The target was a bacterial carbohydrate kinase of the PfkB family, or possibly one domain of it. The site was a patch of loops with adjoining strand and helix residues, and the binder was a nanobody.

Target sequence: MKVLNVGSLNIDHTYQLERIVAPGETITSKQMSVYAGGKGLNQSIAIARAGIEVYHAGKIGIDGQFLIELCNDSGVNSTFIETGVIPTGNAIIQVTSQGQNSIILYPGANRSLDKAWMTKF

Starting nanobody: QVQLQESGGGLVQAGGSLRLSCAASGNTSSIETMGWYRQAPGKEREFVAGIAGFITAYADSVKGRFTISRDNAKNTVYLQMNSLKPEDTAVYYCAANVRGPNDPYWGQGTQVTVSS

Backbone model:
Amino acid sequence: MKVLNVGSLNIDHTYQLERIVAPGETITSKQMSVYAGGKGLNQSIAIARAGIEVYHAGKIGIDGQFLIELCNDSGVNSTFIETGVIPTGNAIIQVTSQGQNSIILYPGANRSLDKAWMTKF
Amino acid sequence: QVQLQESGGGLVQAGGSLRLSCAASGNTSSIETMGWYRQAPGKEREFVAGIAGFITAYADSVKGRFTISRDNAKNTVYLQMNSLKPEDTAVYYCAANVRGPNDPYWGQGTQVTVSS
Repeated sequence: MKVLNVGSLNIDHTYQLERIVAPGETITSKQMSVYAGGKGLNQSIAIARAGIEVYHAGKIGIDGQFLIELCNDSGVNSTFIETGVIPTGNAIIQVTSQGQNSIILYPGANRSLDKAWMTKF
Repeated sequence: QVQLQESGGGLVQAGGSLRLSCAASGNTSSIETMGWYRQAPGKEREFVAGIAGFITAYADSVKGRFTISRDNAKNTVYLQMNSLKPEDTAVYYCAANVRGPNDPYWGQGTQVTVSS
């Protein structure tokens, strides 16, 4: 059985903070980490881990090559992931030790995952 | 606004080389990413190579054969195409993504024809 999963790919920048930054405030993070993200990509990885052959269809920028590498390492076929000049979708995520979060999302190349593009699959 | 002008296309035999140039003018300080796409007759436009800062990316079909580079002083991006194949025959378009919500800017295109 082969699955084609169409969905988002993100680069998530996660900042560990004491508290969520307020307007006009400057605070220092304890740590910053960069993760692969996007609901679509996470679904594809889960399908591959279940032992099912899966292709991911989506769009990234030239800054998103590590997402391709992650697909390959996770057993997700990246043939239908298109690279372009529009940046990869990305998020700035603030997380506190108390579990609060705040997310700023830039859709980037994910904006182009529209009905017209999907007709070619 | 940004204007893009491609040059360097032409006819070449399989196994040969060409170097494409894309000169940017206008508000070039707003450019974040530049790249090359190509479109063969009856096919959709496809990504070939891109450059942003020191990061480059290539389509799998051209990795190891094509090299993208940039001359900041001339606001020009180059595509060195080696070991050309008939399958590389297409109109090659330069594209630039600029700061803000705008769609990419495109050049007029330059024809590359690879004969067997």

All structures and changes in binding came from computational prediction, not from laboratory measurement. Residues are numbered sequentially along each chain, not by an antibody scheme.

In the starting model, the target's Ile62 lay against the nanobody's Thr33 in CDR1, Phe47 in the framework, and Ala52, Ile55 and Ala57 in CDR2. The target's Val85 met Thr33, framework Tyr37, and Ala95, Asn97 and Pro104 in CDR3. Tyr37 also hydrogen-bonded to that valine's backbone, and framework Glu44 formed a salt bridge with the target's Lys120.

The first variant combined Gly50→Val and Ala52→Leu in CDR2, where the glycine had grazed the target's Ile62 and the alanine had rested against it. It was predicted to bind far more weakly than the starting design, and no reliable pose emerged. Valine may have needed room that only glycine left, although the pair did not separate the two effects.

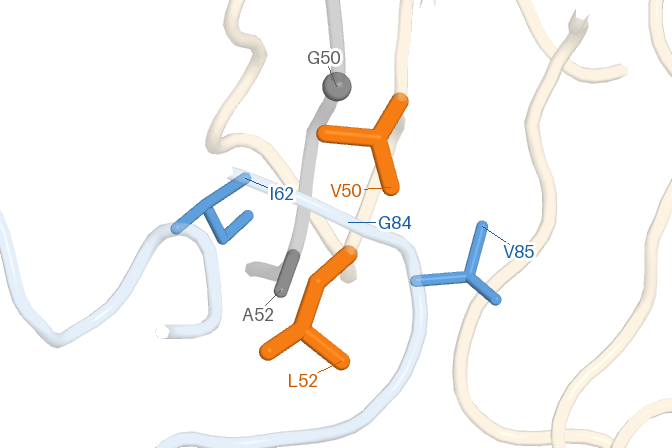
Gly50→Val and Ala52→Leu are shown near Ile62, Gly84 and Val85, with old side chains in gray, new ones in orange and target residues in blue. Only one of the repeated predictions is pictured each time, with dashes for its possible hydrogen bonds; the text counts only contacts that most of the models share.

Gly35→Trp in CDR1 and Ile51→Trp in CDR2 replaced residues that lightly touched the target's Val85 and Ile62, respectively. The pair was predicted to impair binding severely. The nanobody could not be placed with confidence, perhaps because large indole rings crowded the interface or disturbed its own fold.

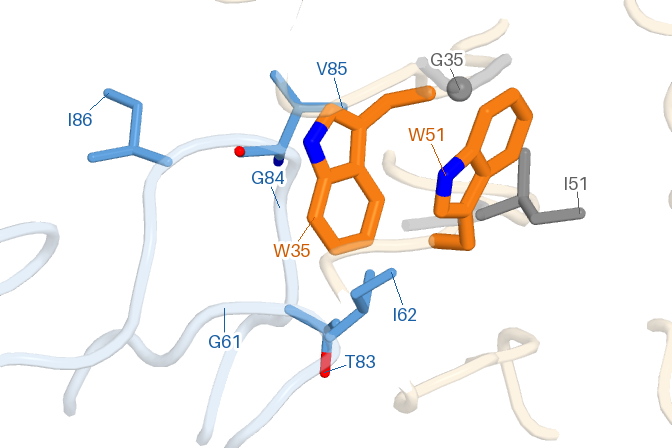
Gly35→Trp and Ile51→Trp are overlaid on the earlier pose near the target's Ile62 and Val85.

The next variant paired Ala52→Leu with Asn97→Lys in CDR3. The alanine had contacted the target's Ile62, and the asparagine its Val85. Predicted binding was essentially unchanged, so the starting design remained the running best. Leu52 still met Ile62, while Lys97 stretched along the target's Val85, Ile86 and Pro87 without evident benefit. That leucine was tolerated here suggested Gly50→Val had been the problem in the first variant.

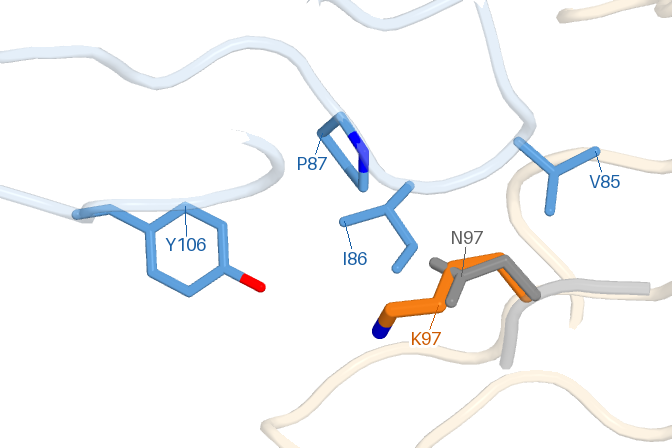
Asn97→Lys is shown with the target's Val85, Ile86, Pro87 and Tyr106.

Thr33→Val changed a CDR1 residue lying against the target's Ile62 and Val85, and Gly50→Ala added a methyl group where CDR2 just reached Ile62. These substitutions were expected to hurt greatly, leaving no dependable pose. Both were small, so position 50 may have had very little room, or the hydroxyl at 33 may have mattered.

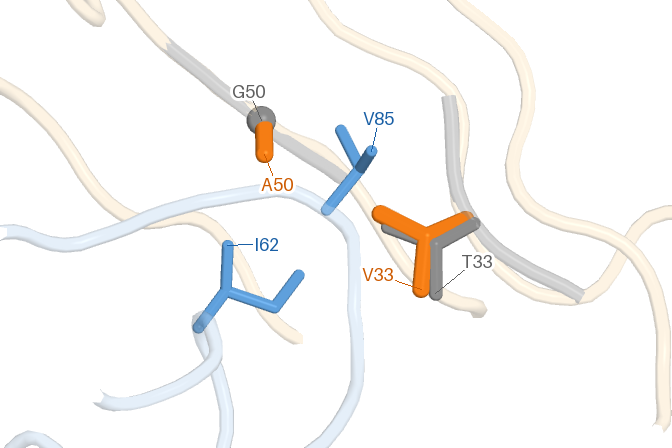
Thr33→Val and Gly50→Ala are superimposed on the earlier pose beside the target's Ile62 and Val85.

The same two positions, both near the target's Ile62 and the first also on Val85, then received Thr33→Leu and Gly50→Trp. This variant was predicted to bind much more weakly. Its contacts could not be established, but the result fitted the idea that this part of the nanobody lay too close to the target to take extra bulk.

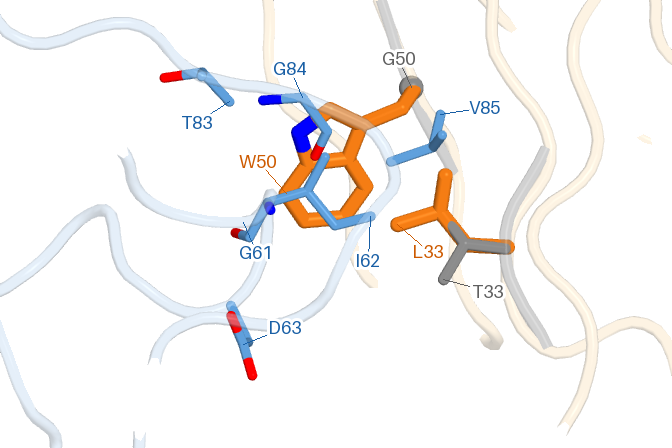
Thr33→Leu and Gly50→Trp are laid onto the earlier pose near the target's Ile62, Asp63 and Val85.

One variant altered all three CDRs through Gly35→Phe, Gly50→Glu and Pro101→Val. The original residues had made only glancing contact with the target's Val85, Ile62 and Arg111, in that order. The combination was predicted to impair binding greatly and gave no trustworthy complex. Filling both glycine positions was a plausible cause, especially with a charge placed beside the hydrophobic Ile62.

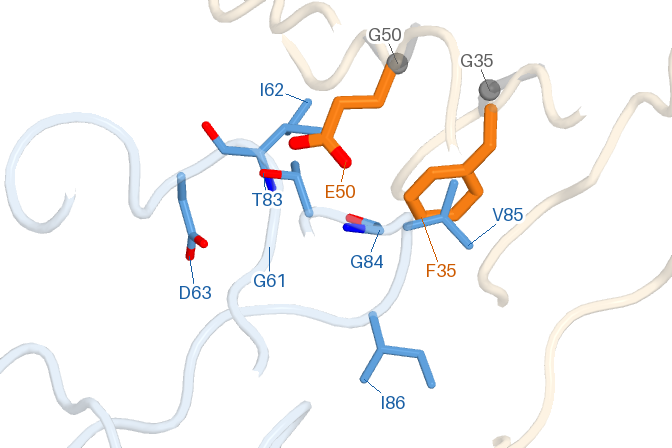
Gly35→Phe and Gly50→Glu appear on the earlier pose with the target's Ile62, Gly84 and Val85.

Ala57→Phe in CDR2 and Ala95→Tyr in CDR3 put aromatic rings where methyl groups had met the target's Ile62 and Val85. Much weaker binding was predicted, with no settled placement. Probably at least one alanine occupied a space too shallow for a ring. The starting design was still the running best.

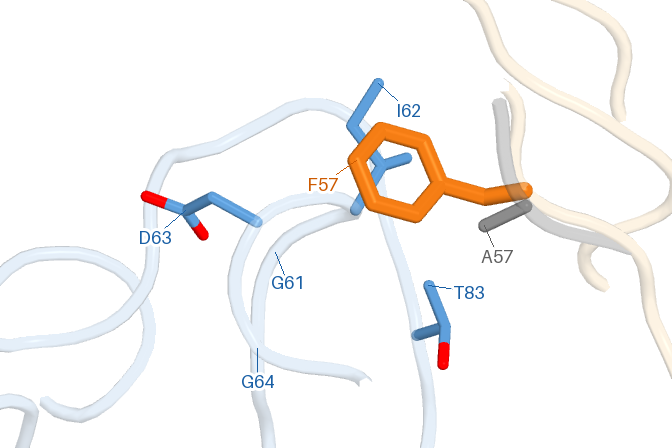
Ala57→Phe is overlaid on the earlier pose near the target's Ile62, Asp63 and Thr83.

Ala52→Met revisited the CDR2 contact with the target's Ile62, alongside Asn102→Asp at a CDR3 position with no consistent partner. This variant was predicted to bind more tightly and became the running best. Met52 kept Ile62 and also reached the target's Asp63, whereas Asp102 made no stable contact. The flexible methionine may have covered more of the loop without crowding it, though a longer-range effect of the new charge could not be excluded.

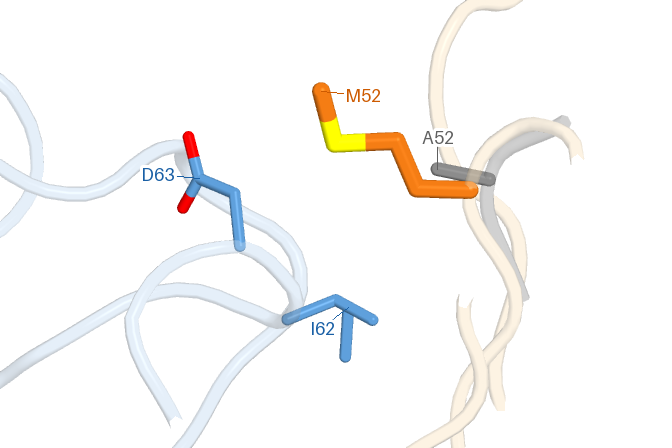
Ala52→Met is shown beside the target's Ile62 and Asp63.

On that background came Thr33→Leu and Asn97→Leu. The threonine now lay against the target's Val85, and the asparagine against Val85 and Ile86. The pair was expected to hurt badly, and the model found no convincing pose. Although leucine suited those neighbors chemically, its branched shape or the loss of polar groups may have outweighed that. Both variants carrying Leu33 had now fared poorly.

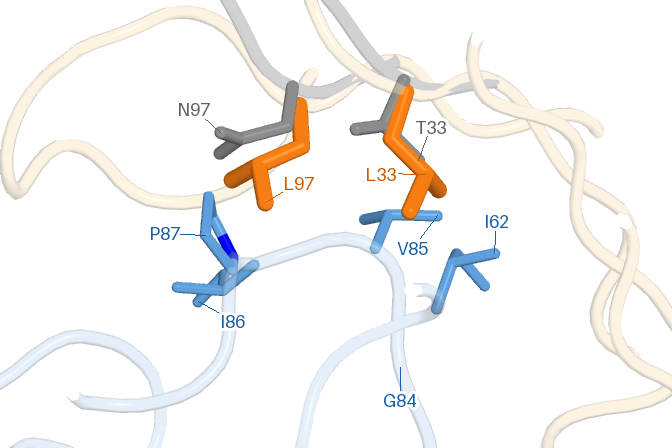
Thr33→Leu and Asn97→Leu are set on the earlier pose with the target's Ile62, Val85 and Ile86.

Thr33→Ser and Met34→Val shortened adjacent CDR1 residues, the first resting on the target's Val85 and the second only brushing it. Together they were predicted to improve binding, and both were carried forward. Ser33 hydrogen-bonded to the backbone of Val85, while Val34 made slight contact with Ile62 and Val85. Elsewhere, Met52 gained the target's Pro87 and Ile55 its Asp63, while Ala95 eased away from Val85. Removing a methyl group while retaining the hydroxyl may have let the target loop settle differently, but Val34 could also have contributed.

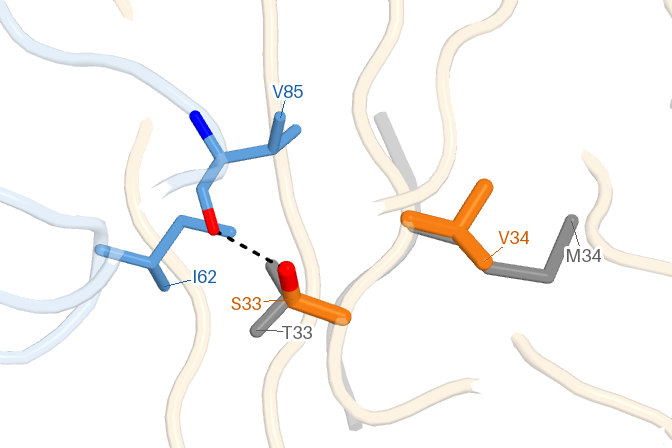
Thr33→Ser and Met34→Val are shown with the target's Ile62 and Val85.

Thr28→Val changed a CDR1 residue without a regular target contact, and Thr56→Ile a CDR2 residue that skimmed the target's Ile62. Predicted binding stayed level with the running best, and neither was kept. Val28 found no partner and Ile56 remained marginal, so the added hydrophobic surface probably went largely unburied.

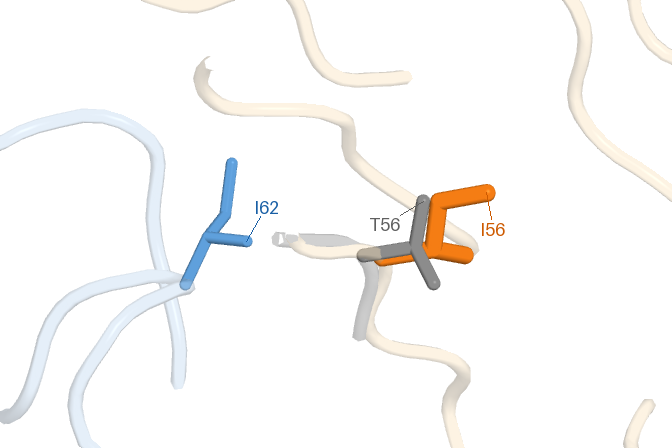
Thr56→Ile is shown next to the target's Ile62.

Thr56→Ile, at the fringe of the target's Ile62, was next combined with Pro101→Glu in CDR3, where the proline now had no lasting contact. The pair was expected neither to help nor to hurt and was not adopted. Ile56 again only grazed Ile62, and Glu101 engaged nothing consistently, suggesting that both positions were peripheral.

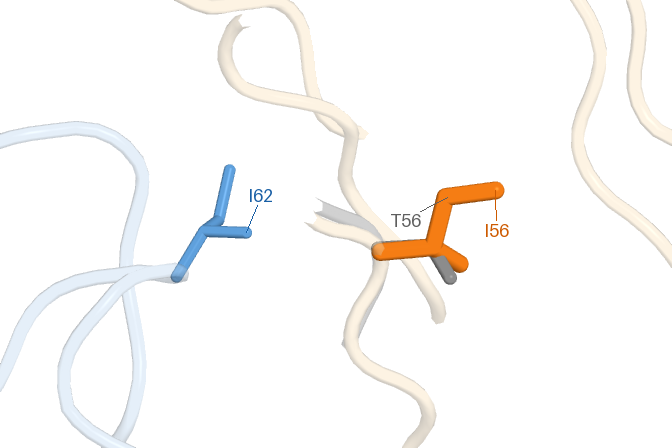
The target's Ile62 is drawn with the nanobody's Thr56→Ile.

Ala95→Val and Asn97→Gln modestly enlarged two CDR3 residues, one lightly touching the target's Val85 and the other lying against Val85 and Ile86. The variant was predicted to bind about as tightly as the running best, which stood. Each new residue reproduced its predecessor's contacts, so there appeared to be room for a little growth but no reward for it.

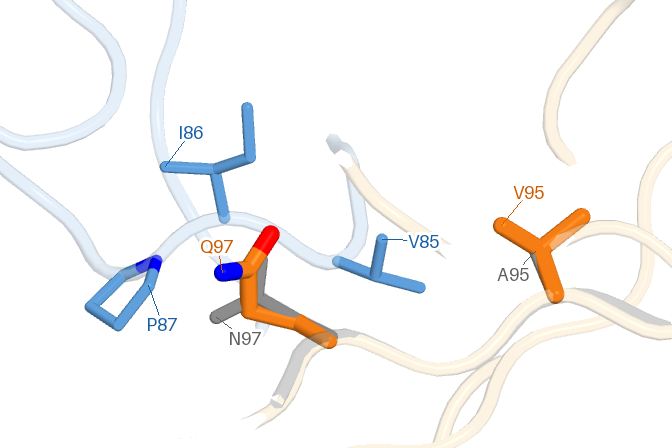
Ala95→Val and Asn97→Gln are shown near the target's Val85, Ile86 and Pro87.

Three phenylalanines came in together as Thr56→Phe, Ala57→Phe and Pro104→Phe. In CDR2, Thr56 had brushed the target's Ile62 and Ala57 had sat against Ile62 and Gln65; in CDR3, Pro104 had covered Val85 and Ile86. The set was predicted to impair binding sharply, with no credible pose. Rings may have overfilled the close contacts at 57 or 104, in line with the earlier variant containing Phe57.

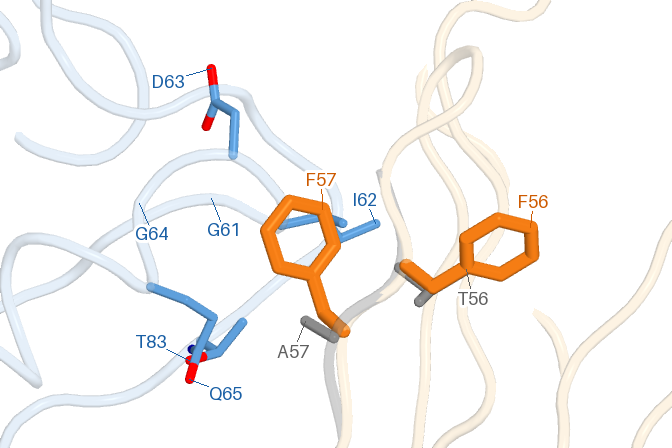
Thr56→Phe and Ala57→Phe are overlaid on the earlier pose near the target's Ile62, Asp63 and Gln65.

Ile51→Phe in CDR2 and Ala95→Tyr in CDR3 replaced residues in slight contact with the target's Ile62 and Val85, respectively. The result was predicted to bind far more weakly, and its position on the target was uncertain. Position 95 had accepted valine, so tyrosine may have exceeded the available space, or the ring at 51 may have disrupted packing beneath CDR2.

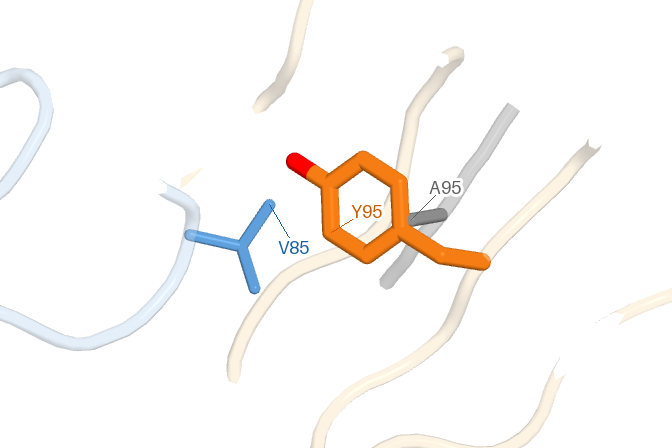
Ala95→Tyr is shown with the target's Val85.

Another variant carried Ile55→Lys, Asn97→His and Pro101→Glu. Ile55 in CDR2 had contacted the target's Ile62 and Asp63, Asn97 in CDR3 had met Val85 and Ile86, and Pro101 had lacked a stable partner. The three were predicted to improve binding and gave the new running best. Lys55 lay against Asp63 alone, His97 extended its contacts to the target's Pro87, and Glu101 remained unengaged. The imidazole may have fitted the loop well, and lysine may have suited its acidic neighbor, though no salt bridge appeared there. Reaching Pro87 was unlikely to be the whole explanation, since Lys97 had done so without a gain.

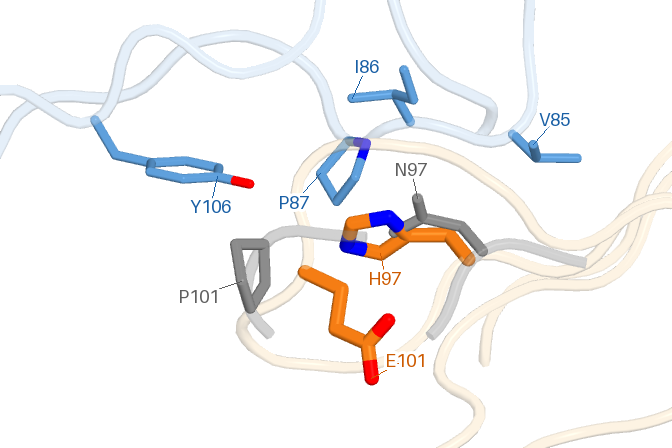
Asn97→His and Pro101→Glu are shown with the target's Val85, Ile86, Pro87 and Tyr106.

Lys55→Ser and Thr56→Glu then replaced the lysine on the target's Asp63 and the threonine at the edge of Ile62 and Gln65. Little change in binding was predicted, and the running best was retained. Ser55 contacted Ile62 instead, while Glu56 stayed peripheral. A positive charge at 55 therefore seemed dispensable, which pointed indirectly to His97 in the preceding gain.

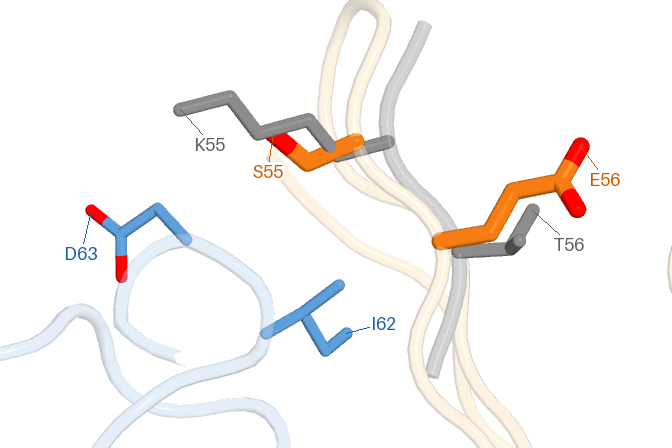
Lys55→Ser and Thr56→Glu are shown beside the target's Ile62 and Asp63.

Phe54→Arg and Thr56→Ile changed a CDR2 residue with no persistent contact and one that just reached the target's Ile62 and Gln65. They were expected to make no appreciable difference and were not kept. Arg54 gained no partner and Ile56 only brushed Ile62, probably because neither side chain faced into the interface.

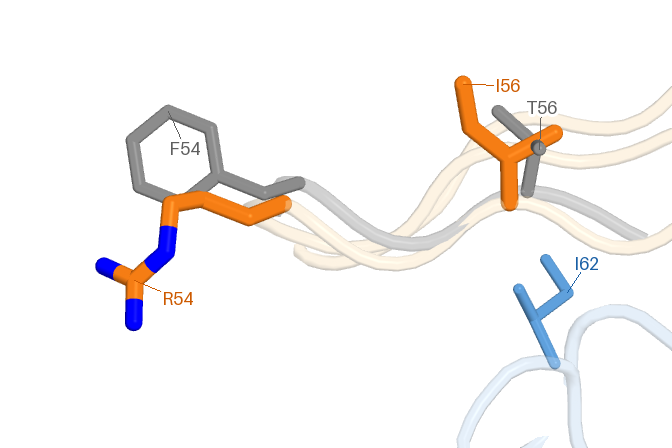
Phe54→Arg and Thr56→Ile are shown with the target's Ile62.

The best design overall carried Thr33→Ser, Met34→Val, Ala52→Met, Ile55→Lys, Asn97→His, Pro101→Glu and Asn102→Asp. It was predicted to bind far more tightly than the starting nanobody, with a confidently modelled interface. In that complex Asp102 formed a salt bridge with the target's Arg111, a contact not seen when the substitution first entered.

Final nanobody: QVQLQESGGGLVQAGGSLRLSCAASGNTSSIESVGWYRQAPGKEREFVAGIMGFKTAYADSVKGRFTISRDNAKNTVYLQMNSLKPEDTAVYYCAAHVRGEDDPYWGQGTQVTVSS

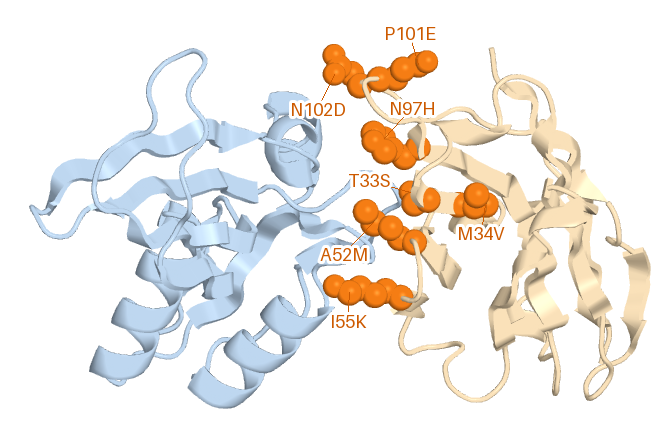
The whole final complex is shown with the target in pale blue, the nanobody in pale orange and the side chains that differ from the start as orange spheres.

Taken together, the predictions favored a close fit around the target's Ile62 and its Val85 to Pro87 loop. On the Ile62 side, that meant aromatic Phe47, a flexible methionine at 52 and a small alanine at 57. On the Val85 side, it meant hydroxyl groups at 33 and 37 for backbone hydrogen bonds, a compact proline at 104 and a polar residue at 97, with histidine in the best combination. Acidic residues at 44 and 102 paired with the target's Lys120 and Arg111. The framework contacts were never varied, and every substitution came with others, so these individual preferences remained inferences.

Nanobody positions 28, 54, 55, 56 and 101 appeared permissive. The predictions favored keeping glycine at 35 and 50, and went against variants with valine or leucine at 33 or aromatic rings at 51, 57, 95 or 104. Despite the site's hydrophobic center, they favored small residues where the surfaces came closest and longer side chains only where there seemed to be room to follow the target's loops.